The target is holo-[acyl-carrier-protein] synthase from the yeast Cyberlindnera fabianii. Its site is a mostly helical surface where aromatic side chains lie among many arginines and lysines.

Target sequence: MTVLGIGCDVLKISRIASLVTKHGLGSPFLTRFGHRVLHKSELPTYQQLQDSKDLDGVVRHLSGSWALKEAVYKTLDDSVQEKFRFNEWARGSTSRGRPTILSEIYQQHHPNEEFLASISHDGGILMATVVRQLKKT

Starting minibinder, 92 residues: MFYEELLEALENDDYEKAAELIAERLGLEKPEKVNPRALANYLFFGSDELGKYASSPEAKEALEELREVQINSTPKEQIEAVKEFLKRIKSN

Predicted starting complex, target first:
């Protein structure tokens, strides 16, 4: 087993909530925000939450993806960090609801690596932790 | 003016000042440390405030170009794109 990097990020959910409420659900700003932060695979959920007017859901979807991708960034080597874009990394979940994170482009160039992820929140604070490690043979 | 102070901070590579200007304008807490990624995020958060200064047809075109860059750019590319946008509205 070889851990290649560890990253974590802590954010105040209220910061994202303020941006969402300032511009309003369905606004052009939230469309650009989603496209910047979310991988294309995360956009259907984002749109569904907005269509159902689930403000807390929109805020949590953005906050979780943001923090997780910041944590991923901190696990990466400097040369990869220089080219980092949030929306190239896809947040997902396993069938049991555990978070996943992966870039198809990164995986093509690093097929022997994997990312382990965890997200937790309490008291308006969200924390994401990511471990970059070698796959077991 | 707000955009002139922001441009000056960006040209001087004063990322903490640039992020502070945006955060104060938007009523947000600024981050404790400001690297290019954090600054690019604040510049994105403030994009509608910056758009208020784009009144001519040429400035509005520059704003649309900026907004497209802000979606897929690296942090350094976004910072440079904002600097170019601000220079264009300053000169027009």
């Amino acid at each position: 087993m070889t851990v290649l990097g560890i990253g974590c990020d802590v954010l105040k959910i209220s910061r994202i909530a303020s941006l969402v409420t300032k511009h309003g659900l369905g606004s052009p700003f939230l469309t650009r925000f989603g496209h910047r932060v979310l991988h294309k695979s995360e956009l259907p959920t984002y749109q569904q939450l907005q269509d159902s007017k689930d403000l807390d859901g929109v805020v949590r979807h953005l906050s979780g993806s943001w923090a997780l991708k910041e944590a991923v960034y901190k696990t990466l080597d400097d040369s990869v960090q220089e080219k980092f874009r949030f929306n190239e990394w896809a947040r997902g979940s396993t069938s049991r609801g555990r978070p996943t994170i992966l870039s198809e482009i990164y995986q093509q160039h690093h097929p022997n690596e994997e990312f382990l992820a965890s997200i937790s929140h309490d008291g308006g604070i969200l924390m994401a932790t990511v471990v970059r490690q070698l796959k077991k043979t | 003016m707000f955009y002139e102070e922001l441009l000056e901070a960006l040209e001087n590579d004063d990322y903490e000042k640039a992020a502070e200007l945006i955060a104060e304008r938007l009523g947000l807490e600024k981050p404790e440390k400001v690297n290019p990624r954090a600054l690019a995020n604040y510049l994105f958060f403030g994009s509608d405030e910056l758009g208020k200064y784009a009144s001519s047809p040429e400035a509005k075109e520059a704003l649309e170009e900026l907004r497209e860059v802000q979606i897929n750019s690296t942090p350094k590319e976004q910072i440079e794109a904002v600097k170019e946008f601000l220079k264009r509205i300053k000169s027009n």

All structures and binding outcomes here were predicted computationally, not measured. Each round made its swaps in the binder, working from the best design so far.

Round 1 was T74D, in a loop where the threonine rested against target K83. The variant was predicted to bind more tightly, and the swap was kept. D74 stayed against K83, while binder S47 gained a hydrogen bond to target R32 and binder I71 reached target R36, though binder R37 lost target F86. A negative charge probably suited the neighbouring lysine.

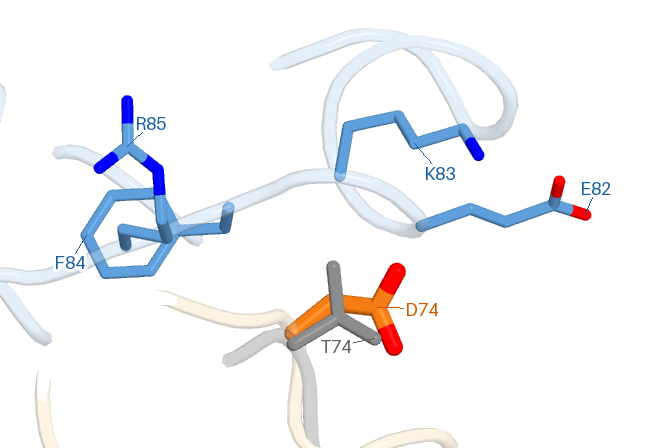
T74D beside target E82, K83, F84 and R85, with the old side chain in gray, the new one in orange and target residues in blue. In every panel, a dashed line is a polar contact in that particular model; the description keeps to bonds found in a majority of the models.

Round 2 tried F44K+N72E. F44, on helix 3, nestled among target F29, R32, F33 and R36, and N72, on helix 4, made a backbone hydrogen bond with target R85. The result was a large predicted loss, with no reliable binding pose. Putting lysine among aromatics and arginines was a likely cause, but the two swaps were not tested separately.

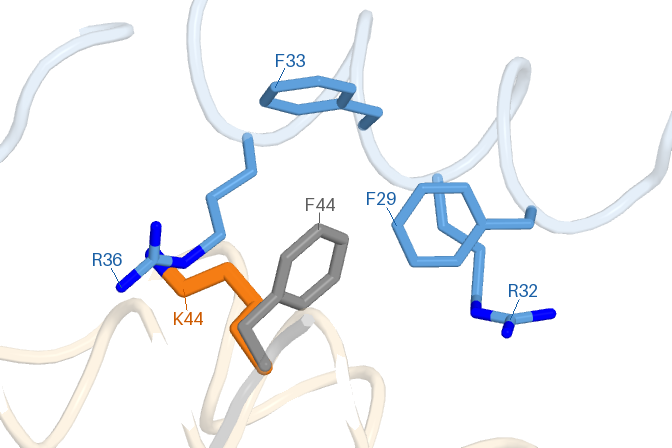
F44K laid onto the earlier design's pose, with target F29, R32, F33 and R36.

In round 3, Q78D replaced a helix 5 glutamine that hydrogen bonded to target R36. This was expected to be a much weaker binder. D78 had no lasting contact, binder S47 lost target R32, and binder D74 lost target K83. Despite its complementary charge, aspartate may have been too short to reach the arginine.

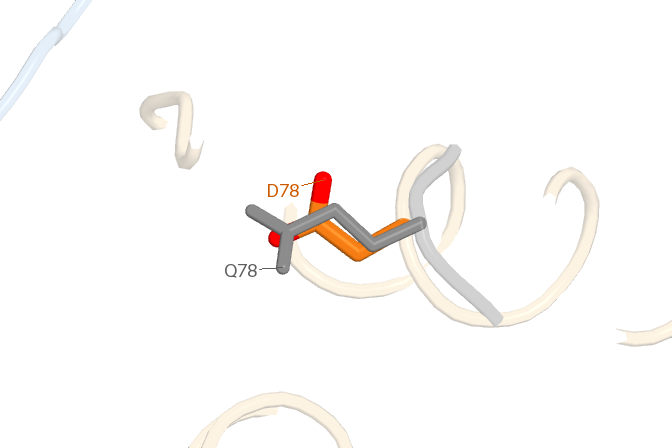
Q78D, with the old binder laid onto the new pose.

Round 4 put Q78Y in place of that same partner of target R36. The modelled interface deteriorated sharply. Tyrosine only grazed R36, and despite new contacts elsewhere, binder N41, S47 and D48 lost their hydrogen bonds to target R36, R32 and H23, respectively. Both replacements suggested that glutamine's particular reach and amide group mattered.

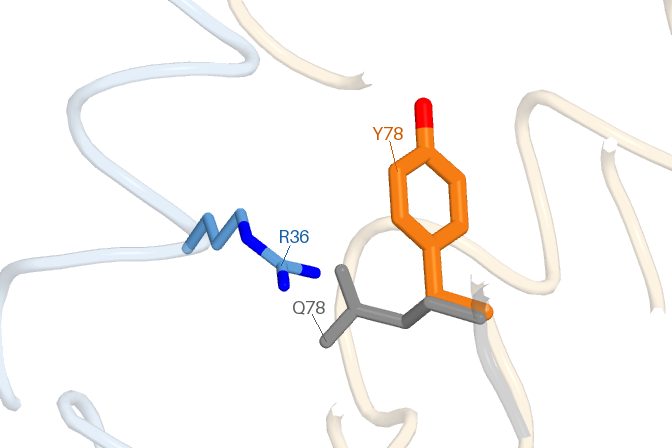
Q78Y beside target R36.

Round 5 combined D48L+I71M. D48, on helix 3, had a hydrogen bond to target H23 and a salt bridge to target R32. I71, on helix 4, lay against target R32, H35 and R36 and made a backbone hydrogen bond with target N87. The pair was predicted to impair binding severely, and no dependable pose emerged. Leucine cannot replace aspartate's polar bonds, but either swap could have been responsible.

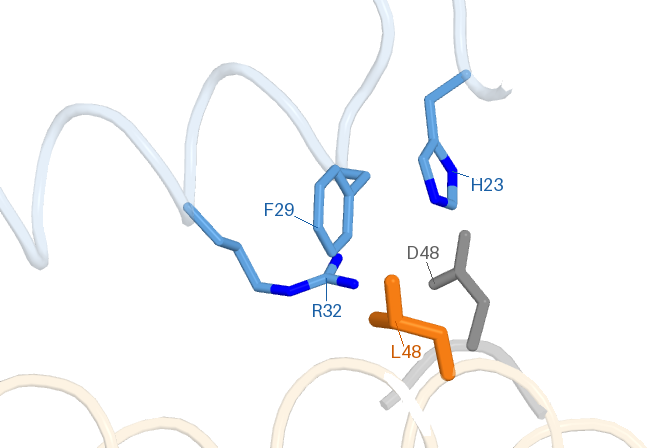
D48L laid onto the earlier design's pose, with target H23, F29 and R32.

Round 6 tested F44I, changing only the ring that sat among target F29, R32, F33 and R36. Predicted binding was far weaker, and the binder could not be placed with confidence. Being hydrophobic was apparently not enough. A flat ring can lie against both phenylalanines and arginines in a way that a smaller, branched side chain cannot.

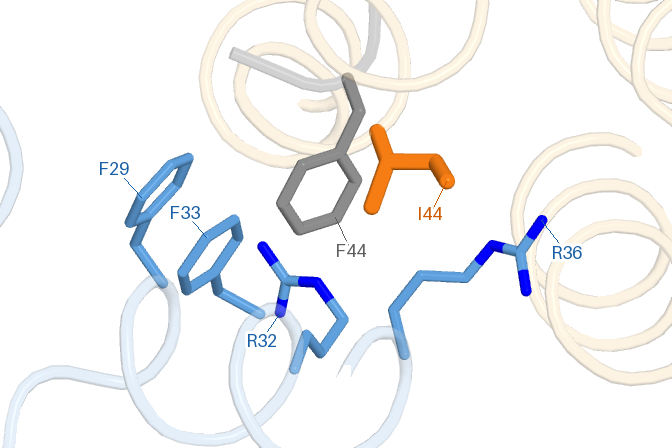
F44I with target F29, R32, F33 and R36.

Round 7 was Q70D, at a helix 4 residue that made a backbone hydrogen bond with target R36. A large predicted loss followed. D70 held no steady contact and the binder shifted, separating binder N41 from target W66 and binder I71 from target R32. Aspartate favors helices less than glutamine does, so it may have disturbed the backbone that made the bond.

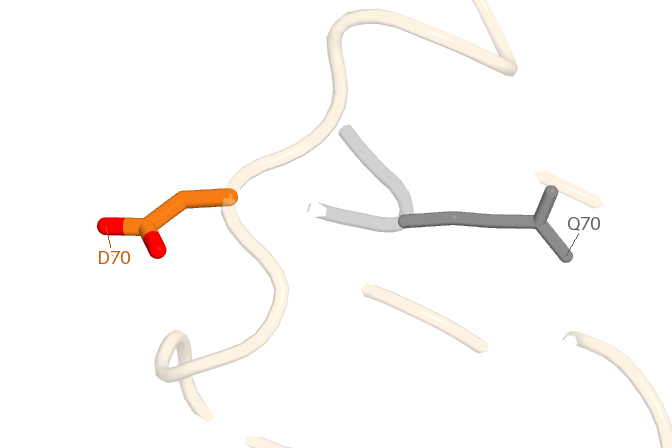
Q70D, with the old binder laid onto the new pose.

In round 8, R67E reversed the charge of a helix 4 arginine that leaned on target R32, positive against positive. The variant was predicted to bind far more weakly. It adopted a different pose, in which E67 formed salt bridges with target R15 and K22. On such a basic surface, a new acid may favor a competing arrangement over pairing with its nearest neighbour.

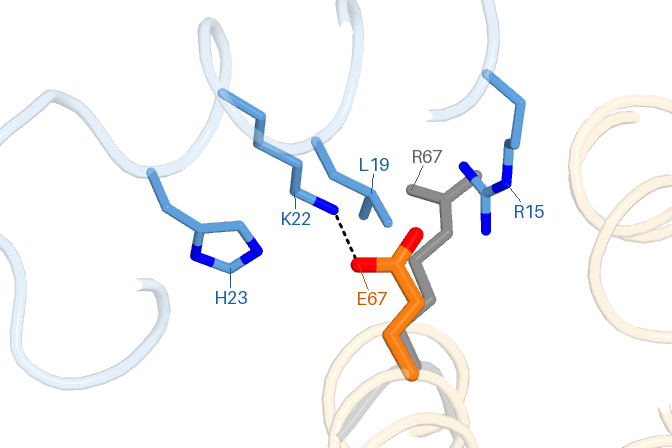
R67E with target R15, L19, K22 and H23, the old binder laid onto the new pose.

Round 9 took I71M alone, at the isoleucine touching target R32, H35, R36 and N87. The modelled interface deteriorated greatly. Methionine retained R32 and H35 but lost R36 and the backbone bond with N87, suggesting that isoleucine's compact, branched shape fitted better. This swap could have accounted for round 5, leaving the effect of D48L unknown.

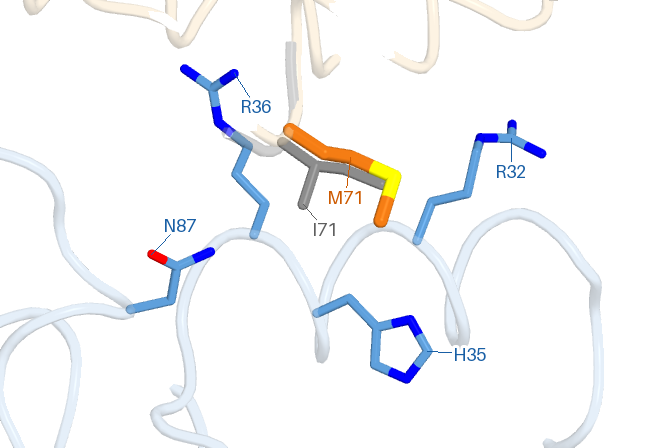
I71M with target R32, H35, R36 and N87.

Round 10 tried A40F, enlarging a helix 3 alanine that just brushed target R36. It was expected to be a far weaker binder, and it had no trustworthy pose. There was probably too little room for a ring, though no contacts were available to confirm that.

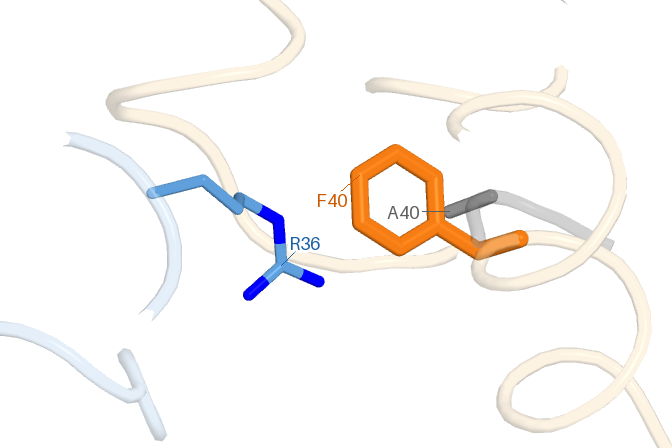
A40F beside target R36.

The best design so far still carried only T74D when round 11 introduced R67Y, replacing the arginine that leaned on target R32. This brought a predicted gain and was carried forward. Y67 kept the contact with R32, and binder D48 now touched target F29. Tyrosine plausibly removed the repulsion and preserved the packing without offering other basic residues an acid, as glutamate had.

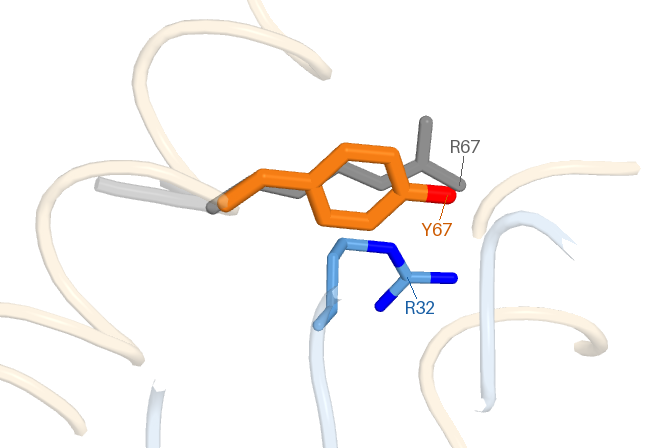
R67Y beside target R32.

Round 12 was S55T, at a loop serine with no regular target contact. Predicted binding was about the same, so the swap was dropped. Threonine made no lasting contact either, and binder E29 lost its salt bridge with target K12 at little apparent cost.

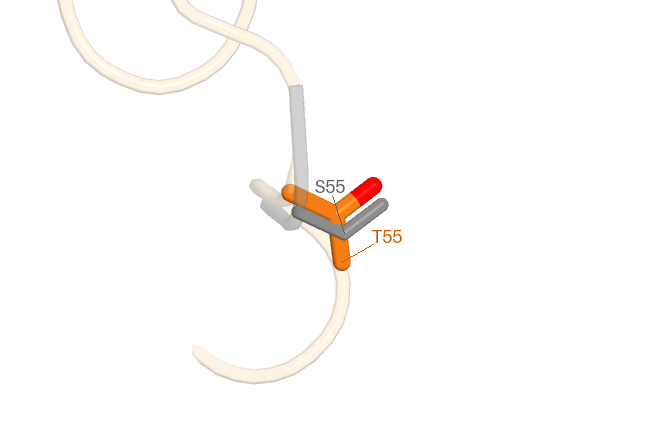
S55T in the binder.

Round 13 paired R37H+A59L. R37, on helix 3, formed a salt bridge with target E70 and lay against target Y73, while A59, on helix 4, had no steady partner. The modelled interface improved, and both swaps were kept. H37 hydrogen bonded to E70 and sat against target Y73, F84 and F86. Binder N35 also gained a hydrogen bond to Y73, and binder N41 met F86. The fuller aromatic packing was a plausible cause, but L59, though still without a target contact, might have helped by stabilizing its helix.

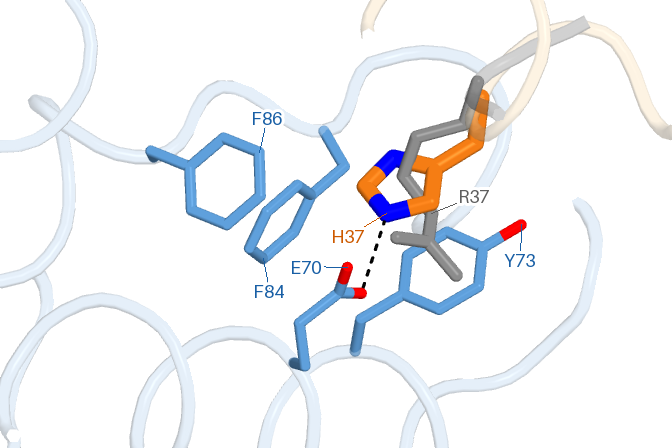
R37H with target E70, Y73, F84 and F86.

In round 14, H37K replaced that histidine between target E70 and the three aromatics. Predicted binding hardly changed, and histidine stayed. Lysine made a salt bridge with E70 and touched the same rings, while the contacts just gained by binder N35 and N41 disappeared and binder A40 added a backbone hydrogen bond with target R36. These changes may have cancelled out.

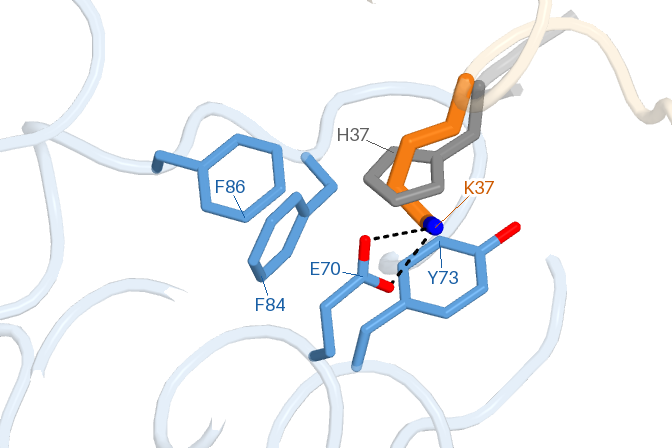
H37K with target E70, Y73, F84 and F86.

Round 15 tested S73Q, at a loop serine that skimmed target R85. The variant was expected to bind about equally well and was not kept. Glutamine also only skimmed R85, so its extra length seemed to add nothing.

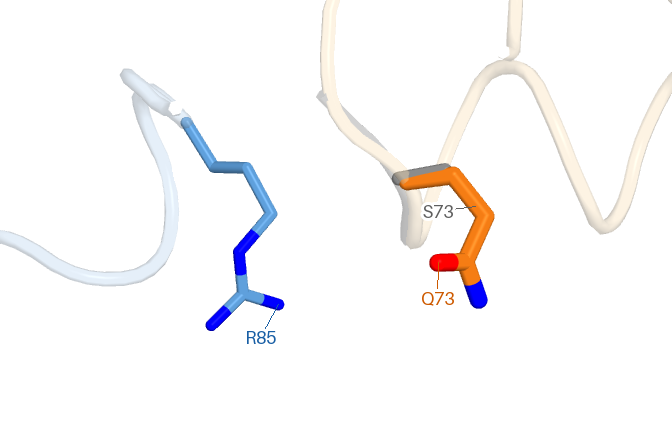
S73Q beside target R85.

Round 16 was E29L+F44L. Loop residue E29 had salt bridges with target K12 and R15, and F44 still sat among target F29, R32, F33 and R36. The pair was predicted to impair binding and was discarded. L29 made only glancing contact with R15, and L44 retained F33 and R36 but lost F29 and R32. The missing charge, the reduced packing or both could explain the outcome.

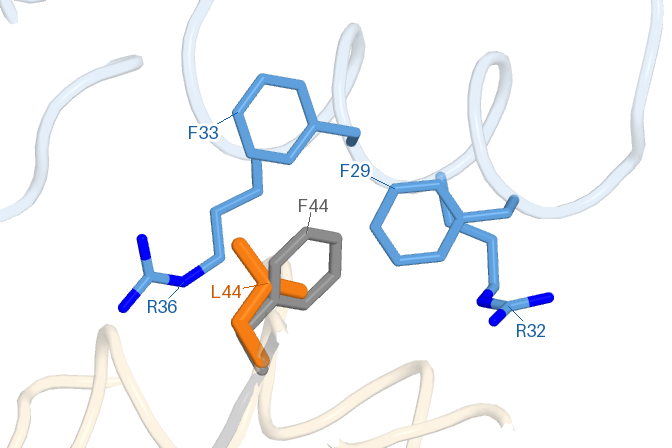
F44L with target F29, R32, F33 and R36.

The overall best was T74D+R67Y+R37H+A59L, predicted to bind far more tightly than the start, with a confidently modelled interface.

Final sequence: MFYEELLEALENDDYEKAAELIAERLGLEKPEKVNPHALANYLFFGSDELGKYASSPELKEALEELYEVQINSDPKEQIEAVKEFLKRIKSN

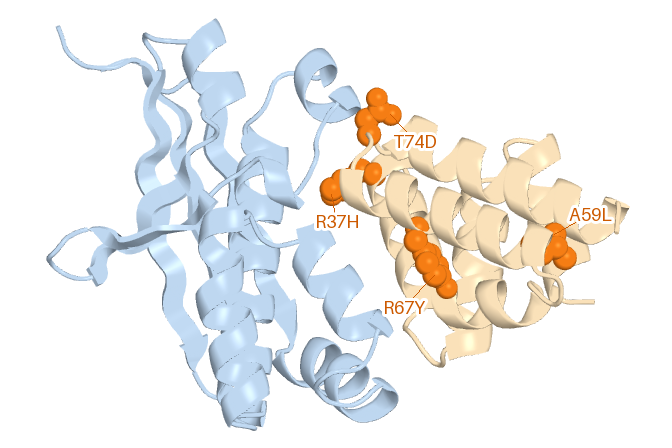
The final complex, with the target in pale blue, the binder in pale orange and side chains that differ from the start as orange spheres.

For this target, the predictions favor an aromatic core on binder helix 3, with F44 against target F29, R32, F33 and R36, and the untested F45 against target L19, F33 and W66. Around target R36, they favor a small residue at binder position 40, glutamines at 70 and 78, and isoleucine at 71, alongside the hydrogen bond from binder N41. Target R32 is best met by binder Y67, with binder S47 and D48 supplying polar bonds. Histidine or lysine at binder position 37 serves both target E70 and the nearby rings, and aspartate at 74 complements target K83.

The predictions argue against losing the ring at binder position 44, adding bulk at 40 or 78, and using methionine at 71. They also discourage adding acids simply because the site is basic: aspartate gave a predicted gain at 74, but acids at 67, 70 and 78 each gave a large predicted loss.